Q: What surface of the target does this binder cover? The target is a DUF503 domain-containing protein from a Trueperaceae bacterium, and the design is an 80-residue minibinder.

Target: MATHVAVMHVELSMPWVGSLKEKRSLVTPLVERVRARFPVSVARVGGLDAHDWERLAIAAVGSDADTLHGIMARVERFLAGGEVRIRRTRLDVEVWDDGDDEPA

Starting design: PSEEAKELEAKAVDLFGEVLDGVPDEEALELLEEIVELWEKAVKIAESEEDTEPTRLRKQLYEEQIQFFLKEIREVEALQ

Predicted structure:
């Protein structure tokens, strides 16, 4: 039995944005929609004091790597259709031995 | 960006969420075509604004979205 952990980093670019307030008005609703539509956690991990870019970390756990790849692909596709540019993505999937004993 | 452009963008994002939730191909094509129209309207709004670097870059985004969704339409059509 093994736990699969996926983390996807997405670098968002919005060079037309001139203030942190404007960036928040674009990014916050998009992050909220990702959380609502997909079984993932989202954290803002870079560019927090910049007005024209931001890095997100999106994470999910599961027992099946193919499912995690599918979820992350859907999240990336959703973001690509949004109000921002995706400049870069990186997906890492790891297997964690959870030390689980066999069920009784 | 104007309030009208913000509303068009928000609606486009919502509709794409519906496509990704899984709808019949005919409905997906209808939604995707509506999304393209929304981004085309956003281009027209940006064209009516003062020609500044932020406006030009935003218009470029809208044009990129149009191309992205035209590609999505072609992919759905290829499955028929």
């Amino acid at each position: 039995m093994a736990t699969h952990v996926a983390v996807m980093h997405v670098e968002l670019s919005m060079p037309w944005v001139g203030s942190l307030k404007e960036k928040r008005s674009l990014v916050t609703p998009l992050v909220e929609r990702v959380r609502a539509r997909f079984p993932v956690s989202v954290a803002r991990v870079g560019g927090l004091d910049a007005h024209d870019w931001e890095r997100l970390a999106i994470a999910a756990v599961g027992s099946d790597a193919d499912t995690l790849h599918g979820i992350m692909a859907r999240v990336e596709r959703f973001l690509a259709g949004g109000e921002v540019r995706i400049r870069r993505t990186r997906l890492d999937v790891e297997v964690w031995d959870d030390g689980d004993d066999e069920p009784a | 960006p104007s309030e009208e452009a913000k509303e068009l963008e928000a609606k486009a994002v919502d509709l794409f969420g519906e496509v990704l939730d899984g709808v019949p191909d005919e409905e997906a094509l209808e939604l995707l075509e509506e999304i393209v129209e929304l981004w085309e309207k956003a281009v027209k709004i940006a064209e009516s604004e003062e020609d500044t670097e932020p406006t030009r870059l935003r218009k470029q985004l809208y044009e990129e979205q149009i191309q992205f969704f035209l590609k999505e339409i072609r992919e759905v059509e290829a499955l028929q």

A: It covers a target loop running from Gly81 to Val84, the helix before it with Arg77 and Phe78, and Arg85 on the strand after it. The target's Trp16, Arg33 and Arg37 flank this patch, which the binder meets mainly with helices 1 and 3. All structures and outcomes here are computed predictions, untested by experiment.

Q: Round 1 changes the binder by D14M/E64D. What happens?

A: It scores far below the starting design, which remains the working design. Asp14 in helix 1 originally forms a salt bridge with target Arg33, and Glu64 in helix 3 with target Arg85. The variant has no reliable placement, but methionine removes a charge and the shorter aspartate may not reach its partner.

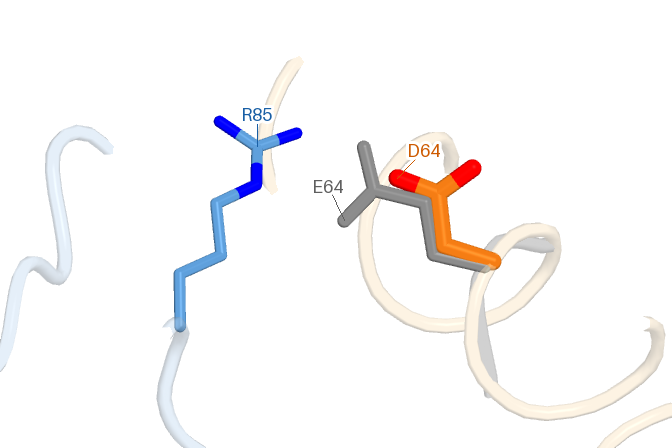
E64D near target Arg85, overlaid on the earlier pose, with the old side chain gray, the new one orange and the target's residues blue. Dashes in these pictures mark polar contacts in a single prediction; only those that persist from model to model count as bonds in the text.

Q: What about D14E/F16Y in round 2?

A: Predicted affinity falls sharply. Phe16 in the binder's helix 1 normally rests against target Arg77, Phe78 and Gly81. Tyrosine adds a hydroxyl that may be costly to bury, while glutamate lengthens the acid facing target Arg33. With the binding mode uncertain, either could be responsible.

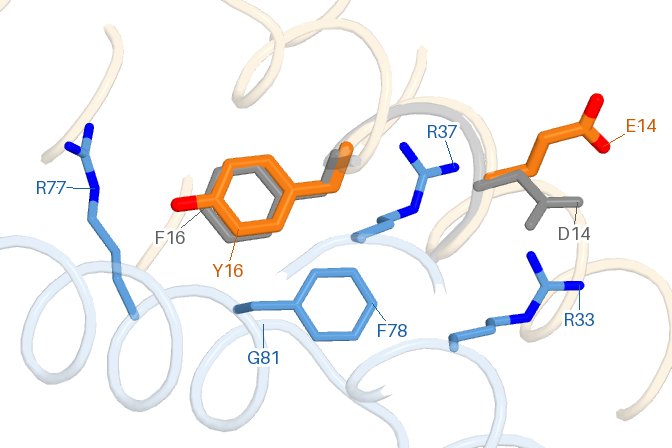
F16Y and D14E overlaid on the earlier pose, near target Arg33, Arg77 and Phe78.

Q: How does round 3, Q60W/L61V, fare?

A: Far below the working design. In helix 3, Gln60 hydrogen-bonds to target Arg85, and Leu61 touches target Trp16 and Glu83. The new contacts are unresolved. Bulky tryptophan may disrupt the hydrogen bond, and valine is both shorter than leucine and less suited to a helix.

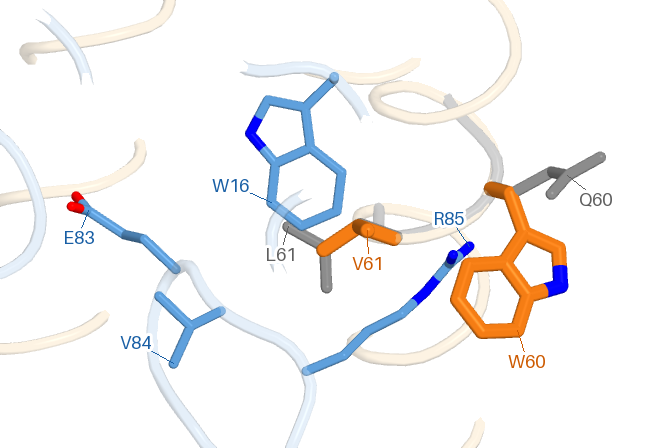
L61V and Q60W on the earlier pose, beside target Trp16, Glu83 and Arg85.

Q: And E18V/L20M in round 4?

A: This brings a large fall in predicted affinity, with no dependable model of the complex. On helix 1, Glu18 only grazes target Arg37, whereas Leu20 nestles against target Arg77 and Phe78. Flexible methionine might fill that space less snugly, though the change at 18 could also contribute.

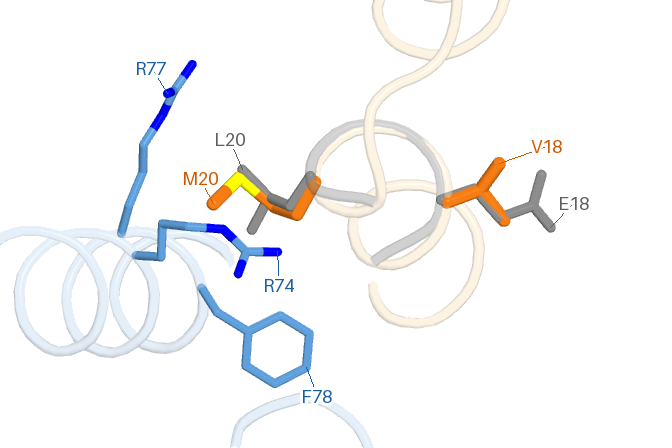
L20M and E18V on the earlier pose, with target Arg74, Arg77 and Phe78.

Q: Round 5 is L61V/F69D. What is the result?

A: It scores far lower, and its placement is uncertain. Besides shortening Leu61, it removes the helix 3 ring that covers target Gly81. Glycine leaves its backbone exposed to a flat partner such as Phe69, and a small, charged aspartate is probably a poor substitute.

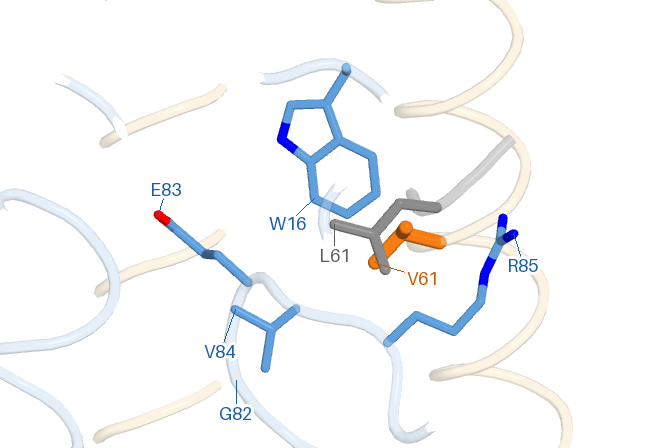
L61V with target Trp16 and Gly82 through Arg85.

Q: What does V13M/L61I do in round 6?

A: Predicted affinity drops steeply. Val13 in helix 1 originally touches target Phe78, and methionine is longer. Isoleucine keeps the size of Leu61 but branches nearer the backbone, possibly altering the fit against target Trp16. No trustworthy complex emerges to distinguish these effects.

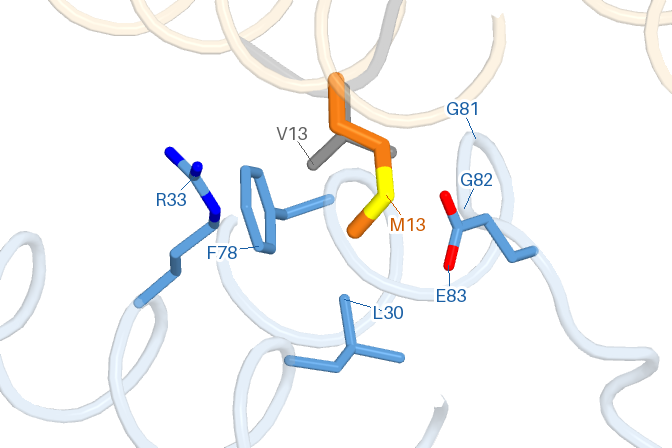
V13M on the earlier pose, among target Leu30, Arg33, Phe78 and Glu83.

Q: And round 7, Q60A/E72K?

A: The pair scores far below the working design. Alanine cannot make Gln60's hydrogen bond to target Arg85, and lysine reverses the charge of Glu72, the helix 3 salt-bridge partner of target Arg77. Repulsion is plausible, although the new geometry is unknown.

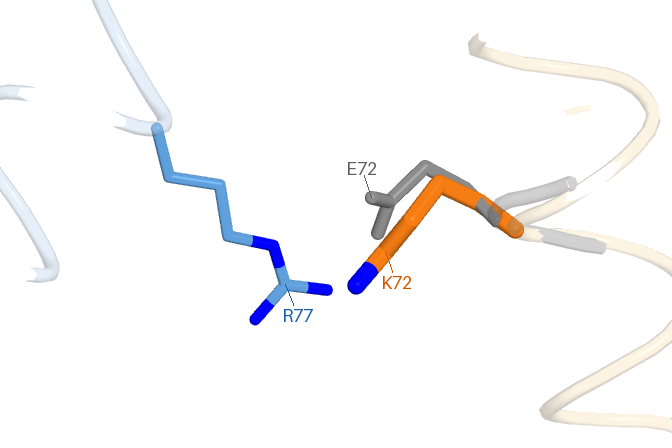
E72K on the earlier pose, next to target Arg77.

Q: What comes of L20W/Q65Y in round 8?

A: A large loss of predicted affinity, with no settled binding mode. Gln65 in helix 3 hydrogen-bonds to the target backbone at Ala80 and Gly82, an arrangement tyrosine is unlikely to reproduce. Tryptophan may also crowd the space Leu20 occupies beside target Arg77 and Phe78.

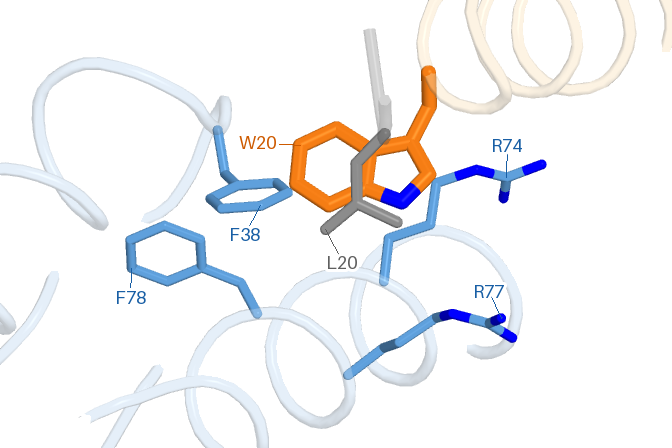
L20W with target Phe38, Arg74, Arg77 and Phe78.

Q: How does round 9, V13K/L61F, fare?

A: It scores above the starting design and becomes the working design. Where Val13 touched target Phe78, Lys13 forms a salt bridge with target Glu83. Phe61 keeps leucine's contacts with target Trp16 and Glu83 and extends to Val84 and Arg85. The binder's Glu9 also stops holding its negative charge close to target Glu83.

Better charge pairing and broader packing may both help, apparently outweighing the loss of binder Leu20's backbone hydrogen bond to target Arg74 and binder Trp39's contact with target Glu83.

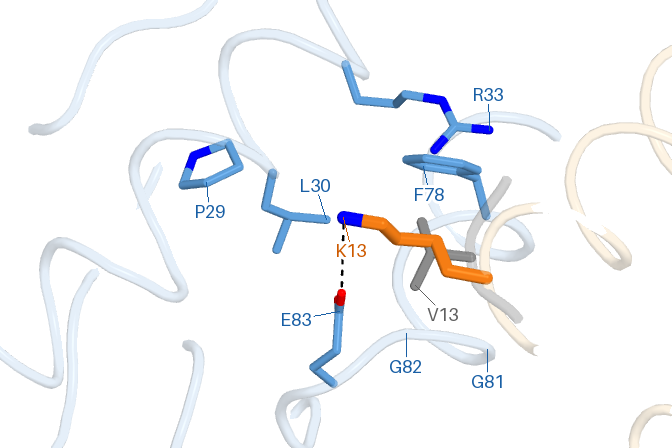
V13K among target Arg33, Phe78, Gly81 and Glu83.

Q: What about R58E/E64D in round 10?

A: Predicted affinity falls far below that of the new working design. Arg58 in helix 3 lies against target Trp16, and an aromatic face generally suits arginine better than glutamate. The acid facing target Arg85 is also shortened again. Both explanations are tentative, since the variant cannot be placed reliably.

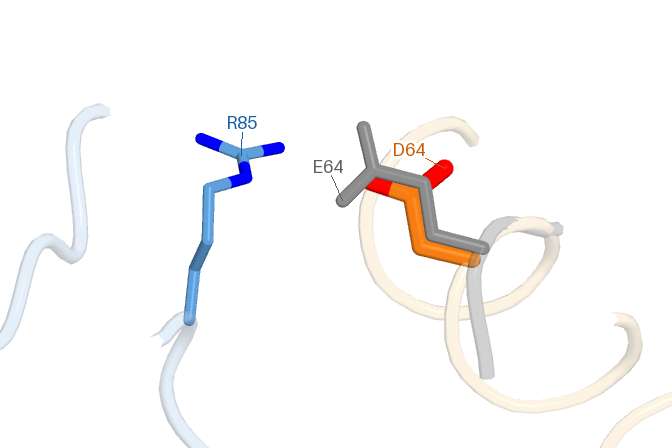
E64D on the earlier pose, facing target Arg85.

Q: Round 11 is P1I/D21L. What happens?

A: It scores far lower. Asp21 in helix 1 forms a salt bridge with target Arg37, which Leu21 merely brushes. At the binder's tip, Pro1 has only a glancing contact with target Glu22, and Ile1 has no lasting contact. The lost salt bridge seems the likelier cause, though it is not tested alone.

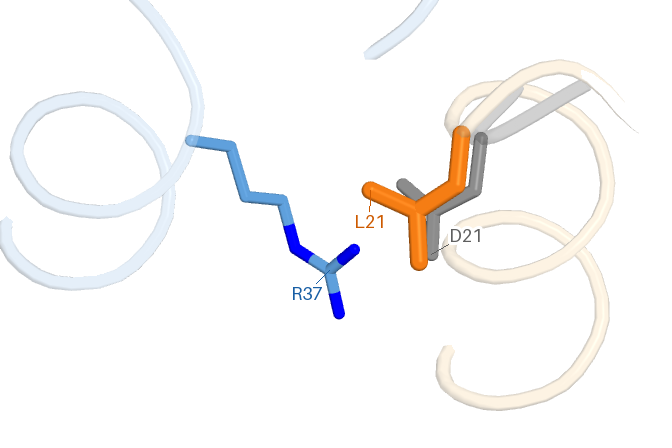
D21L beside target Arg37.

Q: And L57R/F69V in round 12?

A: Predicted affinity falls a long way, and the new contacts are undetermined. Leu57 in helix 3 covers target Pro15 and Trp16, so arginine brings charge to a largely nonpolar patch. Valine at 69 probably cannot cover target Gly81 as the ring does.

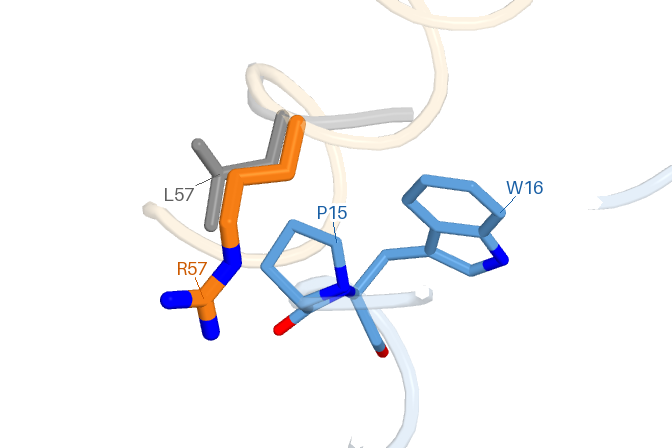
L57R on the earlier pose, near target Pro15 and Trp16.

Q: What does P54A/L57R do in round 13?

A: It scores below the working design. Arg57 still touches target Pro15 and gains a hydrogen bond to its backbone, but loses leucine's contact with target Trp16. Position 54 in helix 3 only skims that tryptophan, as proline or alanine. The new bond may not repay the lost packing, and the milder fall suggests that F69V contributes in round 12.

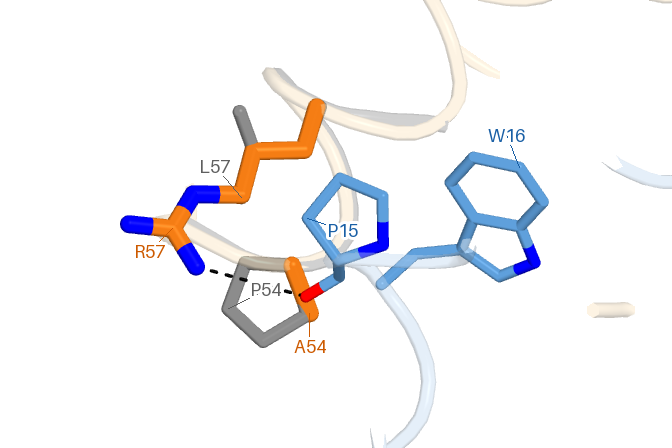
L57R and P54A with target Pro15 and Trp16.

Q: How about round 14, F16S/E72K?

A: There is a steep fall in predicted affinity, and no clear placement. Serine removes the binder's ring from target Arg77 and Gly81, while lysine replaces the acid paired with that same arginine. Target Arg77 thus probably loses both packing and charge pairing.

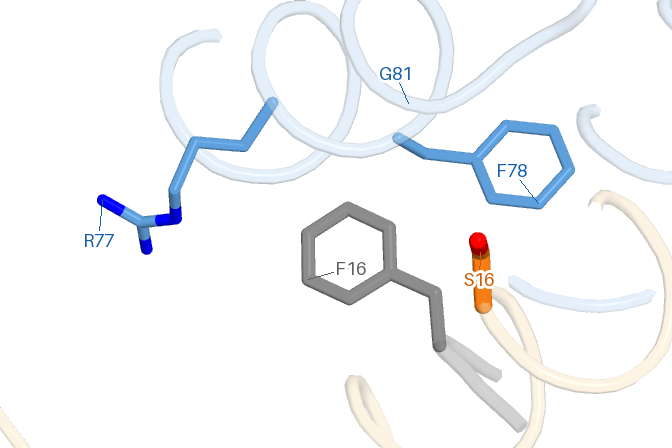
F16S with target Arg77, Phe78 and Gly81.

Q: And R58A/E72Y in round 15?

A: That scores far lower too. Alanine removes most of the side chain lying against target Trp16, and neutral tyrosine cannot form Glu72's salt bridge with target Arg77. Losing the acid may be costly even without charge reversal, but the paired change and an uncertain complex leave that open.

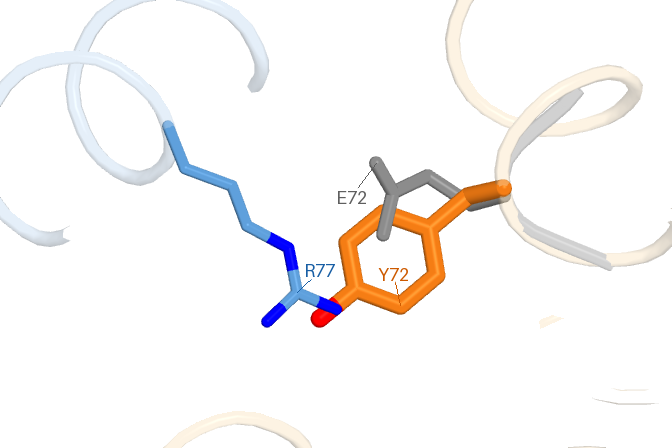
E72Y on the earlier pose, beside target Arg77.

Q: What comes of D21E/F68N in round 16?

A: Predicted affinity falls. Glu21 preserves aspartate's salt bridge with target Arg37. In helix 3, however, Phe68 covers target Ala80 and Gly81, whereas Asn68 makes no persistent contact. This points toward the missing ring, though the longer acid may have its own cost.

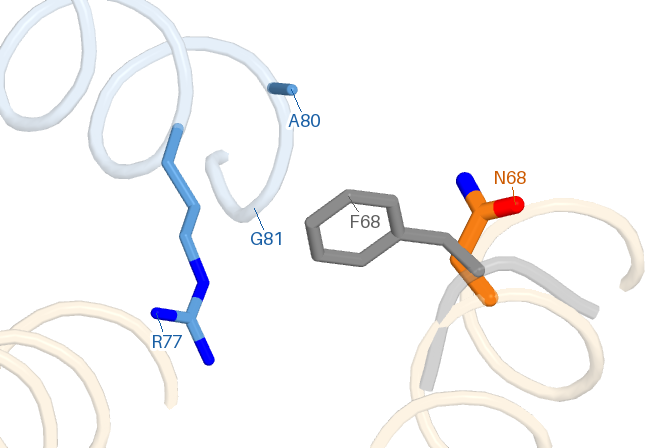
F68N with target Arg77, Ala80 and Gly81.

Q: Round 17 is F61H/K71R. What is the result?

A: Predicted affinity rises, and both changes are kept. His61 retains phenylalanine's contacts with target Trp16, Glu83, Val84 and Arg85, and adds a hydrogen bond to the backbone of target Gly82. Binder Lys13 gains a hydrogen bond to the backbone of target Gly81, and binder Gln65 settles against both glycines.

Position 71 in helix 3 has no stable target contact before or after. Histidine, a ring that can also hydrogen-bond, is therefore the likelier contributor, although no variant isolates it.

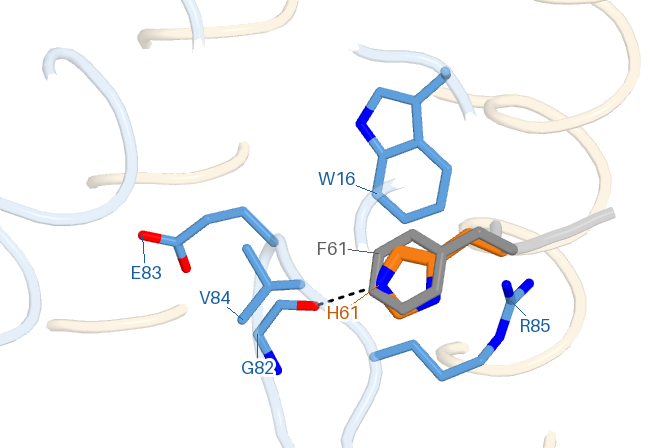
F61H with target Trp16 and Gly82 through Arg85.

Q: Which design is best overall?

A: The one carrying V13K/L61H/K71R, which scores far above the start and has a confidently predicted interface. Here its Lys13 lies along target Arg33 and Phe78 and hydrogen-bonds to the target backbone at Phe78 and Gly81, without the earlier salt bridge to Glu83.

Final design: PSEEAKELEAKAKDLFGEVLDGVPDEEALELLEEIVELWEKAVKIAESEEDTEPTRLRKQHYEEQIQFFLREIREVEALQ

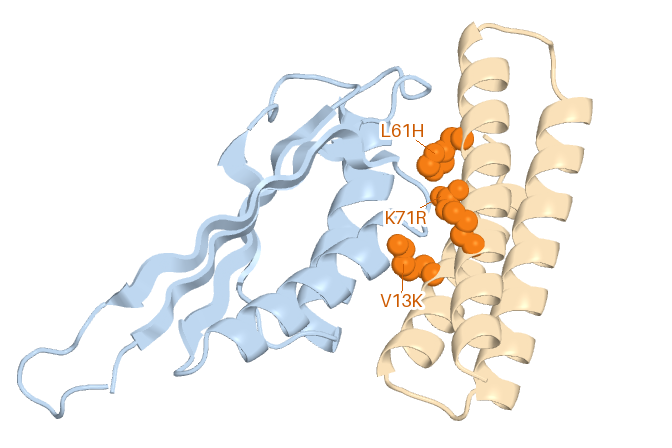
The final complex, with the target pale blue, the binder pale orange and side chains that differ from the start as orange spheres.

Q: What does this target want from a binder?

A: The predictions favor surrounding the target's Gly81 and Gly82 with rings and hydrogen-bond donors: binder Phe16, Phe68 and Phe69 for packing, Lys13 and Gln65 for bonding to backbone, and His61 for both. Around that center, they favor acids at binder positions 14, 21, 64 and 72, facing target Arg33, Arg37, Arg85 and Arg77 respectively. Binder Leu20 covers target Phe78, while binder Leu57 and Arg58 cover target Trp16.

Because the changes come in pairs, each position's preference is an inference. With that caution, the predictions argue against removing or reversing those acids, shortening Glu64, trading the rings for small side chains, enlarging positions 20 and 65 to aromatics, or placing valine or isoleucine at 61.